# Designing a minibinder against Fusarium ribonuclease T2

Target, ribonuclease T2 from Fusarium: MASLQVLSLITAATSVVALAGTPNVYAGGRRSSCYDDTAADNTCCYLSPARLLQTQVWDTRPVTGPLDSWTIHGLWPIHNDGSLPTNCDTNRTYTNITQILYHAGAEETIDEMNNLWESPDGDNDKLWQDEWATHGTCFSTLDPACYTNYEVTEEAVPYFKKAVSLFKRLPTYDWLRDVGIIPSYSMLYHLSDIQSALEKQHGSRVSLRCAGQRLQEIGYHFNVTGTLQNGFFTDSGAIGDWGDCPKLVLYEPKGESKKAVFKFETFHPHTAADVEDL

Starting binder, 63 residues: MTKKEKEIIQLVEELINLIMRILGIIEKSKKNGKFDPDDYEEIKVLLKLMDEIAEDIEEIMKE

A model of the two together, with the target as the first chain:
């Protein structure tokens, strides 16, 4: 009896693996949060707010990551008036983002995030935790109430996957380089030339933020029709007050800058005020 | 060479790059017979950046 049950379990496990081929271990973003898309006010099927931005930073003293690429700050929902909803569910402040993604079989996403989503102080897990808690919890189509048979943390996986996939479609470094805007210790660029180069590629005006004379952050705005996970993204004009960059900006090269004594703050570089080092 | 000495050398190299940019603007102005209005603004920004680097060098030397 026990030996037959053990053999049956082994055979059934082998058969499931063989029949399924190479499926993702966790539902890897396959579970839908939208079951009735005929109601236009169904916030499980139609993202509300329907605007978001992909934010990128130019960190001149990276602990790790590429010297010739911008890196992810976050993926942020934004209201039509330019205000950001934040911290929309304190019960979903997950502290184990790496483990959540590994459990979901998203190891490739983790590898990409470690290269593309860099904290200034090298504690990338803390950056990802803060971005999820502050902004990720505010995407309506990721609300646990939208899921039938919800499994705790499953809604965080598509957030990180979308942030990475969208970032890879926004190669800011290459777009600036293609018009001759490259990092330099001495060449100053007109802000309007930077805006024009990025607007040409994105389709709409982008948000720009500086630390003094130094170009530091870019926000790409989108309208989303449908879900965050599977919706249609269209470019949208920048909204909100990002402060003013000067007319002439320094696009400082990464590496051994004069800020080698730069002190890492406790992380949380998700707002314009936080990025500007209050 | 110490980390402190490497940082000072890099900051001095950055100062040199800013000076060379200013000299390039001056050379252009001599060829044109005038300073463009944008050249005055660029020199002002370059001088501000040089002042920041000088402050950083002074701070490192006090450590």
């Amino acid at each position: 009896m026990a030996s037959l049950q053990v053999l049956s379990l082994i055979t059934a496990a082998t058969s499931v693996v063989a029949l399924a081929g190479t499926p993702n271990v966790y539902a890897g973003g396959r579970r839908s949060s939208c079951y009735d898309d005929t109601a236009a006010d169904n916030t499980c099927c139609y993202l509300s707010p329907a605007r978001l931005l992909q934010t990128q930073v130019w960190d001149t003293r990276p602990v790790t990551g590429p010297l010739d690429s911008w890196t992810i700050h976050g993926l942020w929902p934004i209201h039509n008036d330019g205000s950001l909803p934040t911290n929309c569910d304190t019960n979903r402040t997950y502290t184990n983002i790496t483990q959540i993604l590994y459990h979901a079989g998203a190891e490739e996403t983790i590898d990409e995030m470690n290269n593309l989503w860099e904290s200034p102080d090298g504690d990338n897990d803390k950056l990802w935790q803060d971005e999820w808690a502050t902004h990720g919890t505010c995407f309506s189509t990721l609300d646990p109430a939208c899921y039938t048979n919800y499994e705790v943390t499953e809604e965080a996986v598509p957030y990180f996957k979308k942030a990475v996939s969208l970032f890879k479609r926004l190669p800011t470094y290459d777009w600036l380089r293609d018009v001759g805007i490259i990092p330099s210790y001495s060449m100053l660029y007109h802000l309007s030339d930077i805006q024009s180069a990025l607007e040409k590629q994105h389709g709409s005006r982008v948000s720009l933020r500086c630390a003094g004379q130094r170009l530091q952050e870019i926000g790409y705005h989108f309208n989303v029709t449908g879900t965050l996970q599977n919706g249609f993204f269209t470019d949208s004009g920048a909204i909100g007050d990002w402060g003013d960059c000067p007319k002439l900006v320094l696009y400082e090269p990464k590496g051994e800058s004069k800020k080698a004594v730069f002190k890492f703050e406790t992380f949380h570089p998700h707002t314009a005020a936080d990025v500007e080092d209050l | 060479m110490t980390k402190k000495e490497k940082e000072i050398i890099q900051l001095v190299e950055e100062l040199i790059n800013l000076i060379m940019r200013i000299l390039g603007i001056i050379e252009k102005s001599k060829k044109n017979g005038k300073f463009d209005p944008d050249d005055y603004e660029e020199i002002k920004v370059l001088l501000k950046l040089m002042d920041e680097i000088a402050e950083d060098i002074e701070e490192i030397m006090k450590e």

The site consists mostly of target loops, covering S184 to L188, H190, Q213, L248, L250 and E252, with R214 on a strand. At the start, binder helix 1 sets E14 against target Y185, L18 against S186, and R21 against S186 and M187. On binder helix 2, V45 meets target L188 and Q213, L46 meets L188, and L49 meets Q213 and L250. Binder E52 and D56 form salt bridges with target R214 and K259, respectively.

Structures and outcomes here are computed rather than measured, with each change judged from a prediction of the complex.

## 1. L18K

What happens when L18, on helix 1 of the starting binder, becomes lysine?

Result: The modelled interaction gets stronger. Leucine rests against target S186, whereas lysine donates a hydrogen bond to the backbone of target Y185. A long side chain with an amino tip probably suits this loop because it can reach a backbone oxygen. L18K is carried forward.

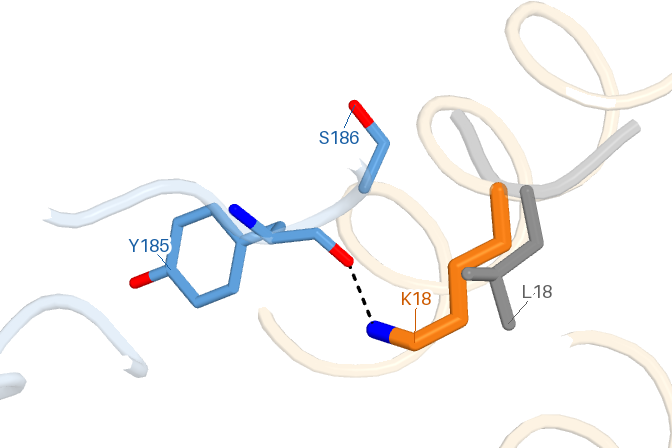
L18K beside target Y185 and S186, with the old side chain gray, the new one orange and target residues blue. These views use one predicted model apiece and draw its polar contacts as dashes; the text goes by what most predictions agree on, which may be fewer bonds.

## 2. E14I and D38S

How does the binder fare with E14I on helix 1 and D38S on helix 2 together?

Result: The predicted loss is large, and the variant cannot be placed reliably on the target. Beforehand, binder E14 forms a salt bridge with target R61 and leans on Y185, though it sits near the like-charged E252. Binder D38 only grazes target K247. Either substitution, or the loss of both negative charges, could be responsible. Neither is kept.

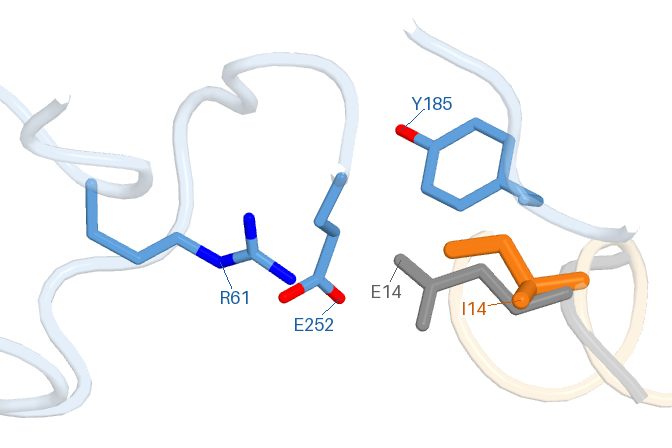
E14I with target R61, Y185 and E252, the variant laid onto the earlier design's pose.

## 3. M20I

Does it matter whether position 20 of helix 1 holds methionine or isoleucine?

Result: The change is predicted to be tolerated, about level with the best design so far. Neither side chain makes lasting contact with the target, which may explain why one hydrophobic residue can replace the other. M20 stays.

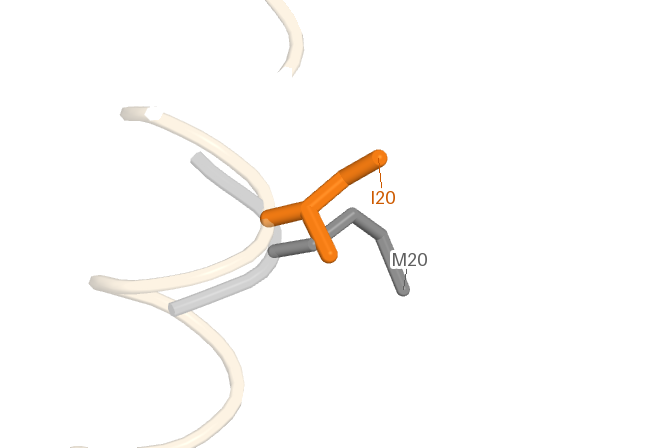
M20I, with no target residue close enough to be drawn.

## 4. K18D

What does aspartate do in place of binder K18?

Result: It is predicted to be severely damaging. Lysine hydrogen-bonds to the backbone of target Y185, while the aspartate variant has no dependable modelled placement. Aspartate is short, negative and normally unable to donate that bond. Since leucine works here without the bond, poor fit or charge probably matters too. K18 is retained.

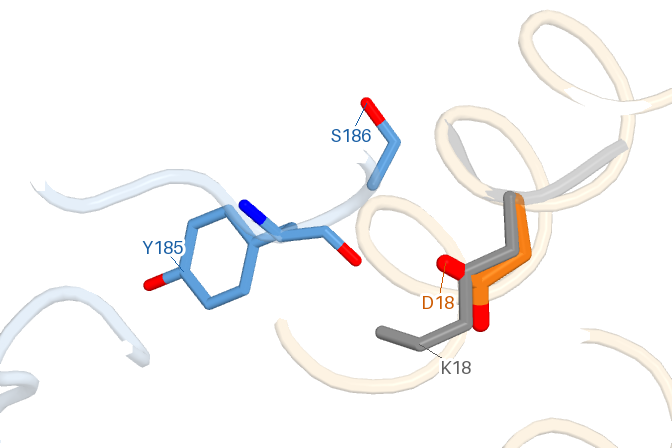
K18D with target Y185 and S186, the variant laid onto the earlier design's pose.

## 5. E14R

What follows from reversing the charge at binder position 14?

Result: The predicted effect is roughly neutral, although the binder shifts on the target. Glutamate's salt bridge to target R61 disappears, as does its closeness to E252. Arginine hydrogen-bonds to target Y185 and lies against Y185 and K259, the latter a like charge. These gains and costs may cancel, and the R61 bridge appears dispensable. E14 stays.

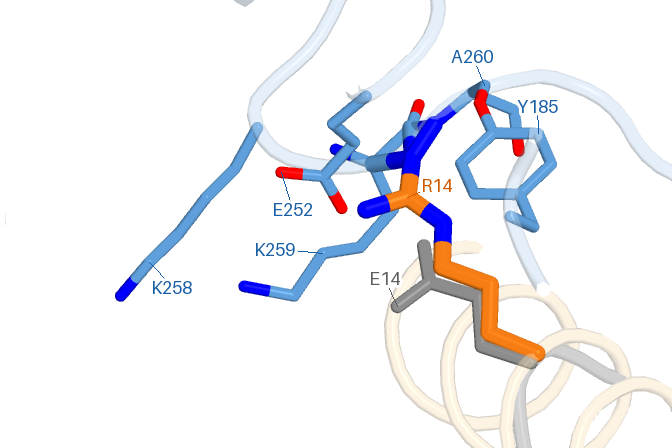
E14R with target Y185, E252, K258, K259 and A260, the old binder laid onto the new pose.

## 6. N17A

How does trimming N17 on helix 1 to alanine affect the design?

Result: It brings a large predicted gain. Asparagine presses against target Y185, while alanine only brushes Y185 and S186. Less contact could help if asparagine crowds the loop or buries a polar amide without a partner. Alanine also favors helix formation. N17A joins L18K in the best design so far.

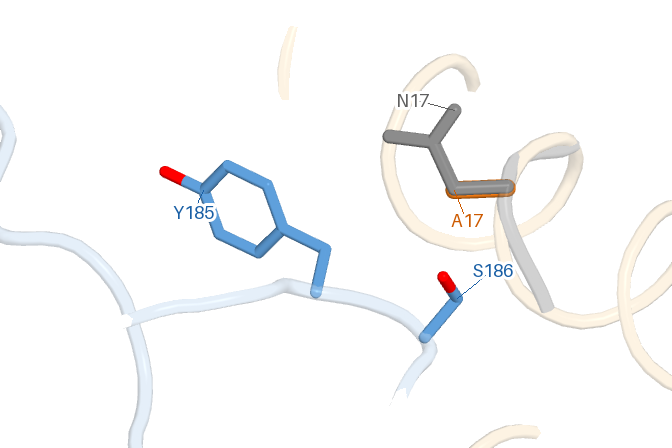
N17A beside target Y185 and S186.

## 7. K18Q

What is the effect of glutamine at binder position 18?

Result: The variant underperforms in silico by a wide margin, and its position on the target becomes uncertain. In the best design so far, K18 both lies against target Y185 and hydrogen-bonds to its backbone. Glutamine can donate hydrogen bonds, but it is shorter and uncharged. Comparing leucine, lysine, aspartate and glutamine suggests that this spot favors a substantial nonpolar portion, with lysine's amino tip as a bonus. K18 remains.

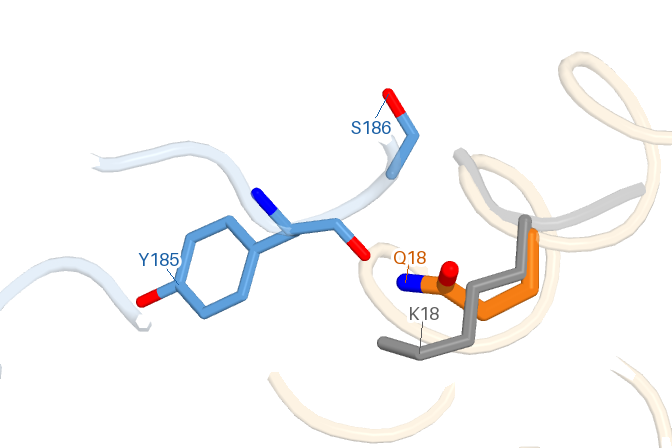
K18Q with target Y185 and S186, the variant laid onto the earlier design's pose.

## 8. E13F and M20I

What do E13F and M20I, both on helix 1, do as a pair?

Result: The predicted effect is positive. Neither position touches the target consistently, before or after, although a salt bridge appears elsewhere, between binder E59 and target K259. Local contacts do not explain the gain. M20I alone was neutral, but in an earlier design, and E13F is not tested alone, so the credit stays with the pair. Both changes are carried forward.

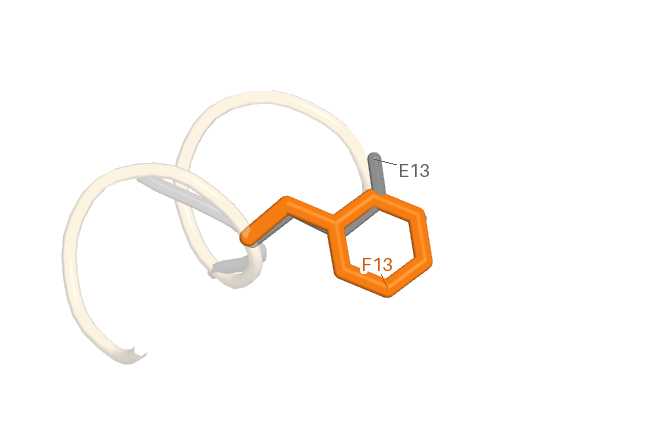
E13F, with no target residue close enough to be drawn.

## 9. V45A

What happens when V45 on helix 2 shrinks to alanine?

Result: The modelled interaction gets weaker. Valine fits against target L188 and Q213, which alanine hardly reaches. Binder L49 gains contact with target R214, but binder R21 loses target M187 and binder E41 loses target L248. Valine's bulk probably fills space and helps seat the surrounding residues, so V45 is kept.

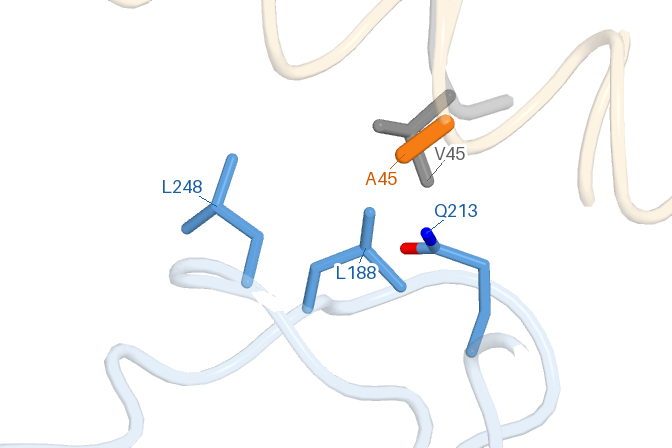
V45A with target L188, Q213 and L248.

## 10. E41L

How does leucine compare with glutamate at position 41 of helix 2?

Result: The two perform about equally in silico. Glutamate lies against target L248, and leucine against both K247 and L248, while binder E7 loses its contact with target K258. The extra hydrophobic surface seems to bring no net benefit. E41 stays.

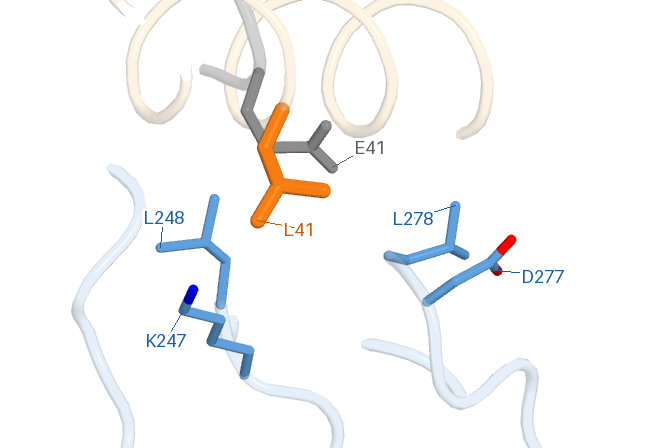
E41L with target K247, L248, D277 and L278.

## 11. E42K

What does a switch from glutamate to lysine do at position 42 of helix 2?

Result: It is predicted to be advantageous. Glutamate only skims target L188 and L248, whereas lysine settles against both, probably through its longer hydrocarbon stem. Elsewhere, binder K18 gains contact with target S186, binder R21 hydrogen-bonds to S186, and binder D38 hydrogen-bonds to target H190. The bridge from binder E59 to target K259 is lost. The benefit may therefore be spread over both helices. E42K is carried forward.

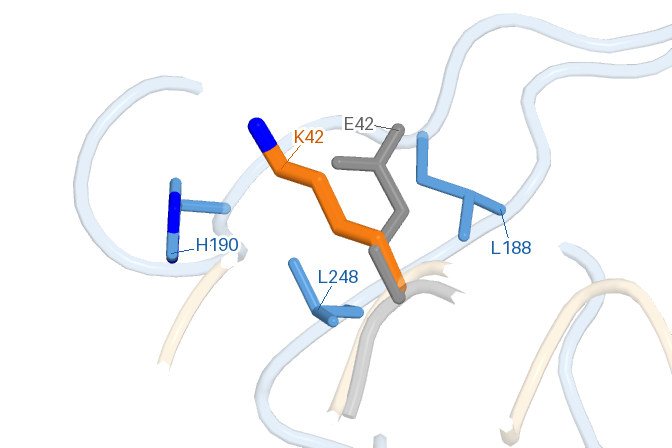
E42K with target L188, H190 and L248.

## 12. E41M

How does methionine fare at binder position 41?

Result: The modelled interaction is essentially unchanged. Glutamate's contact with target L248 gives way to a light touch on K247 and L248. With glutamate, leucine and methionine all comparable, this position appears to contribute little that is specific. E41 is retained.

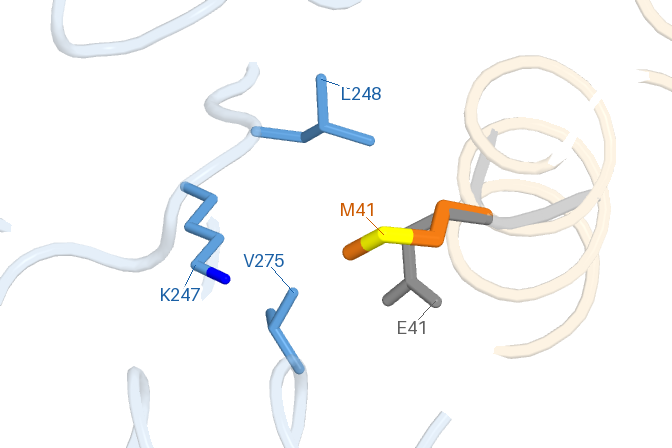
E41M with target K247, L248 and V275, the old binder laid onto the new pose.

## 13. E14R

What does E14R do in the binder as it now stands?

Result: Again there is no clear predicted gain or loss. Both side chains lie against target Y185. Glutamate sits near the negative target E252 and arginine near the positive target R61, so one repulsion may simply replace another. Binder Q10 also loses its hydrogen bond to Y185. E14 stays.

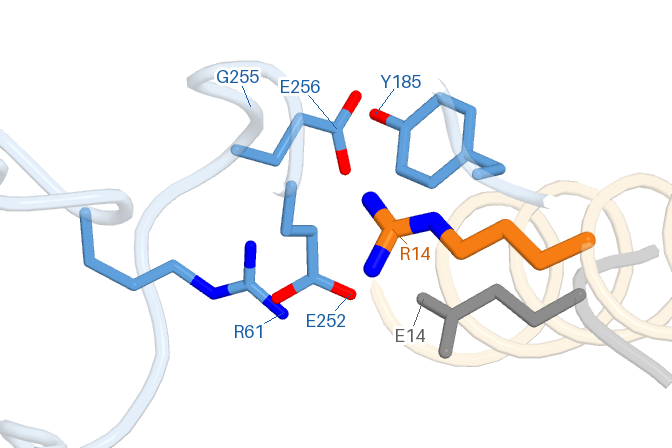
E14R with target R61, Y185, E252, G255 and E256.

## 14. L46Q

What comes of replacing L46 on helix 2 with glutamine?

Result: The predicted effect is strongly negative, leaving no trustworthy arrangement of the complex. Leucine nestles against target S186 and L188. Glutamine is similar in size but polar, so it probably disrupts a hydrophobic contact on which the interface depends. L46 is kept.

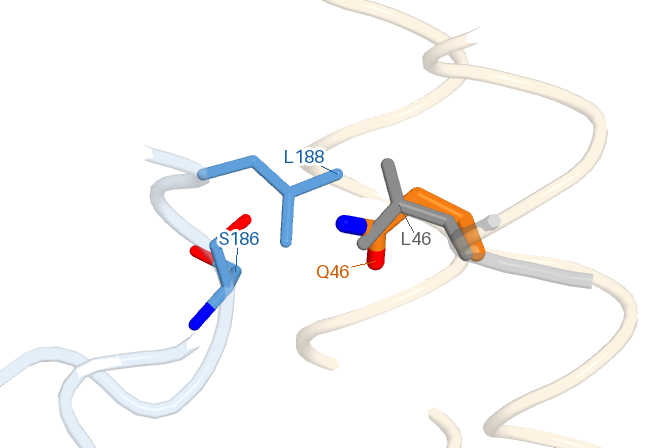
L46Q with target S186 and L188, the variant laid onto the earlier design's pose.

## What the predictions favor

The best design overall is variant 11, carrying E13F, N17A, L18K, M20I and E42K. It far outperforms the start in silico, and its interface is predicted with confidence.

Final binder: MTKKEKEIIQLVFELIAKIIRILGIIEKSKKNGKFDPDDYEKIKVLLKLMDEIAEDIEEIMKE

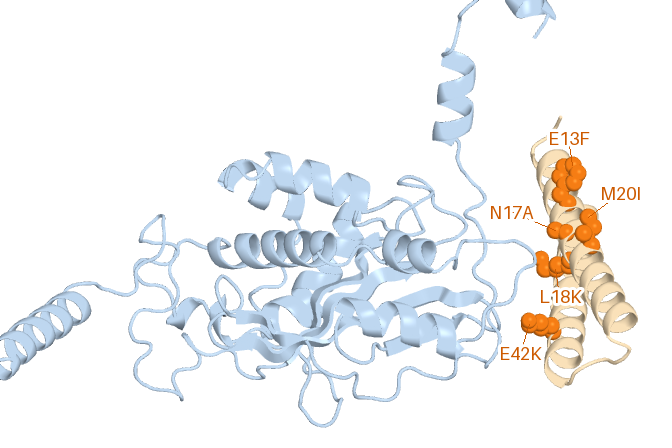
The whole final complex, with the target pale blue, the binder pale orange and side chains that differ from the start as orange spheres.

Along the target loop from Y185 to M187, the predictions favor a small alanine at binder position 17 and lysine at 18, reaching the Y185 backbone. Binder Q10 and R21 add hydrogen bonds to target Y185 and S186, respectively. Position 14 accepts glutamate or arginine, both long enough to lie against Y185.

Around target L188, the predictions favor nonpolar surface: leucine at binder position 46, valine at 45, and the stem of lysine at 42, which also meets target L248. Position 41 is permissive. The final model also has binder L49 against target Q213 and L250, binder D38 and K48 hydrogen-bonded to target H190 and Q213, and binder E52 bridged to target R214, though no variant tests these individually.

The changes to avoid, according to the predictions, are aspartate or glutamine at binder position 18, glutamine at 46, alanine at 45, and the combination of E14I with D38S.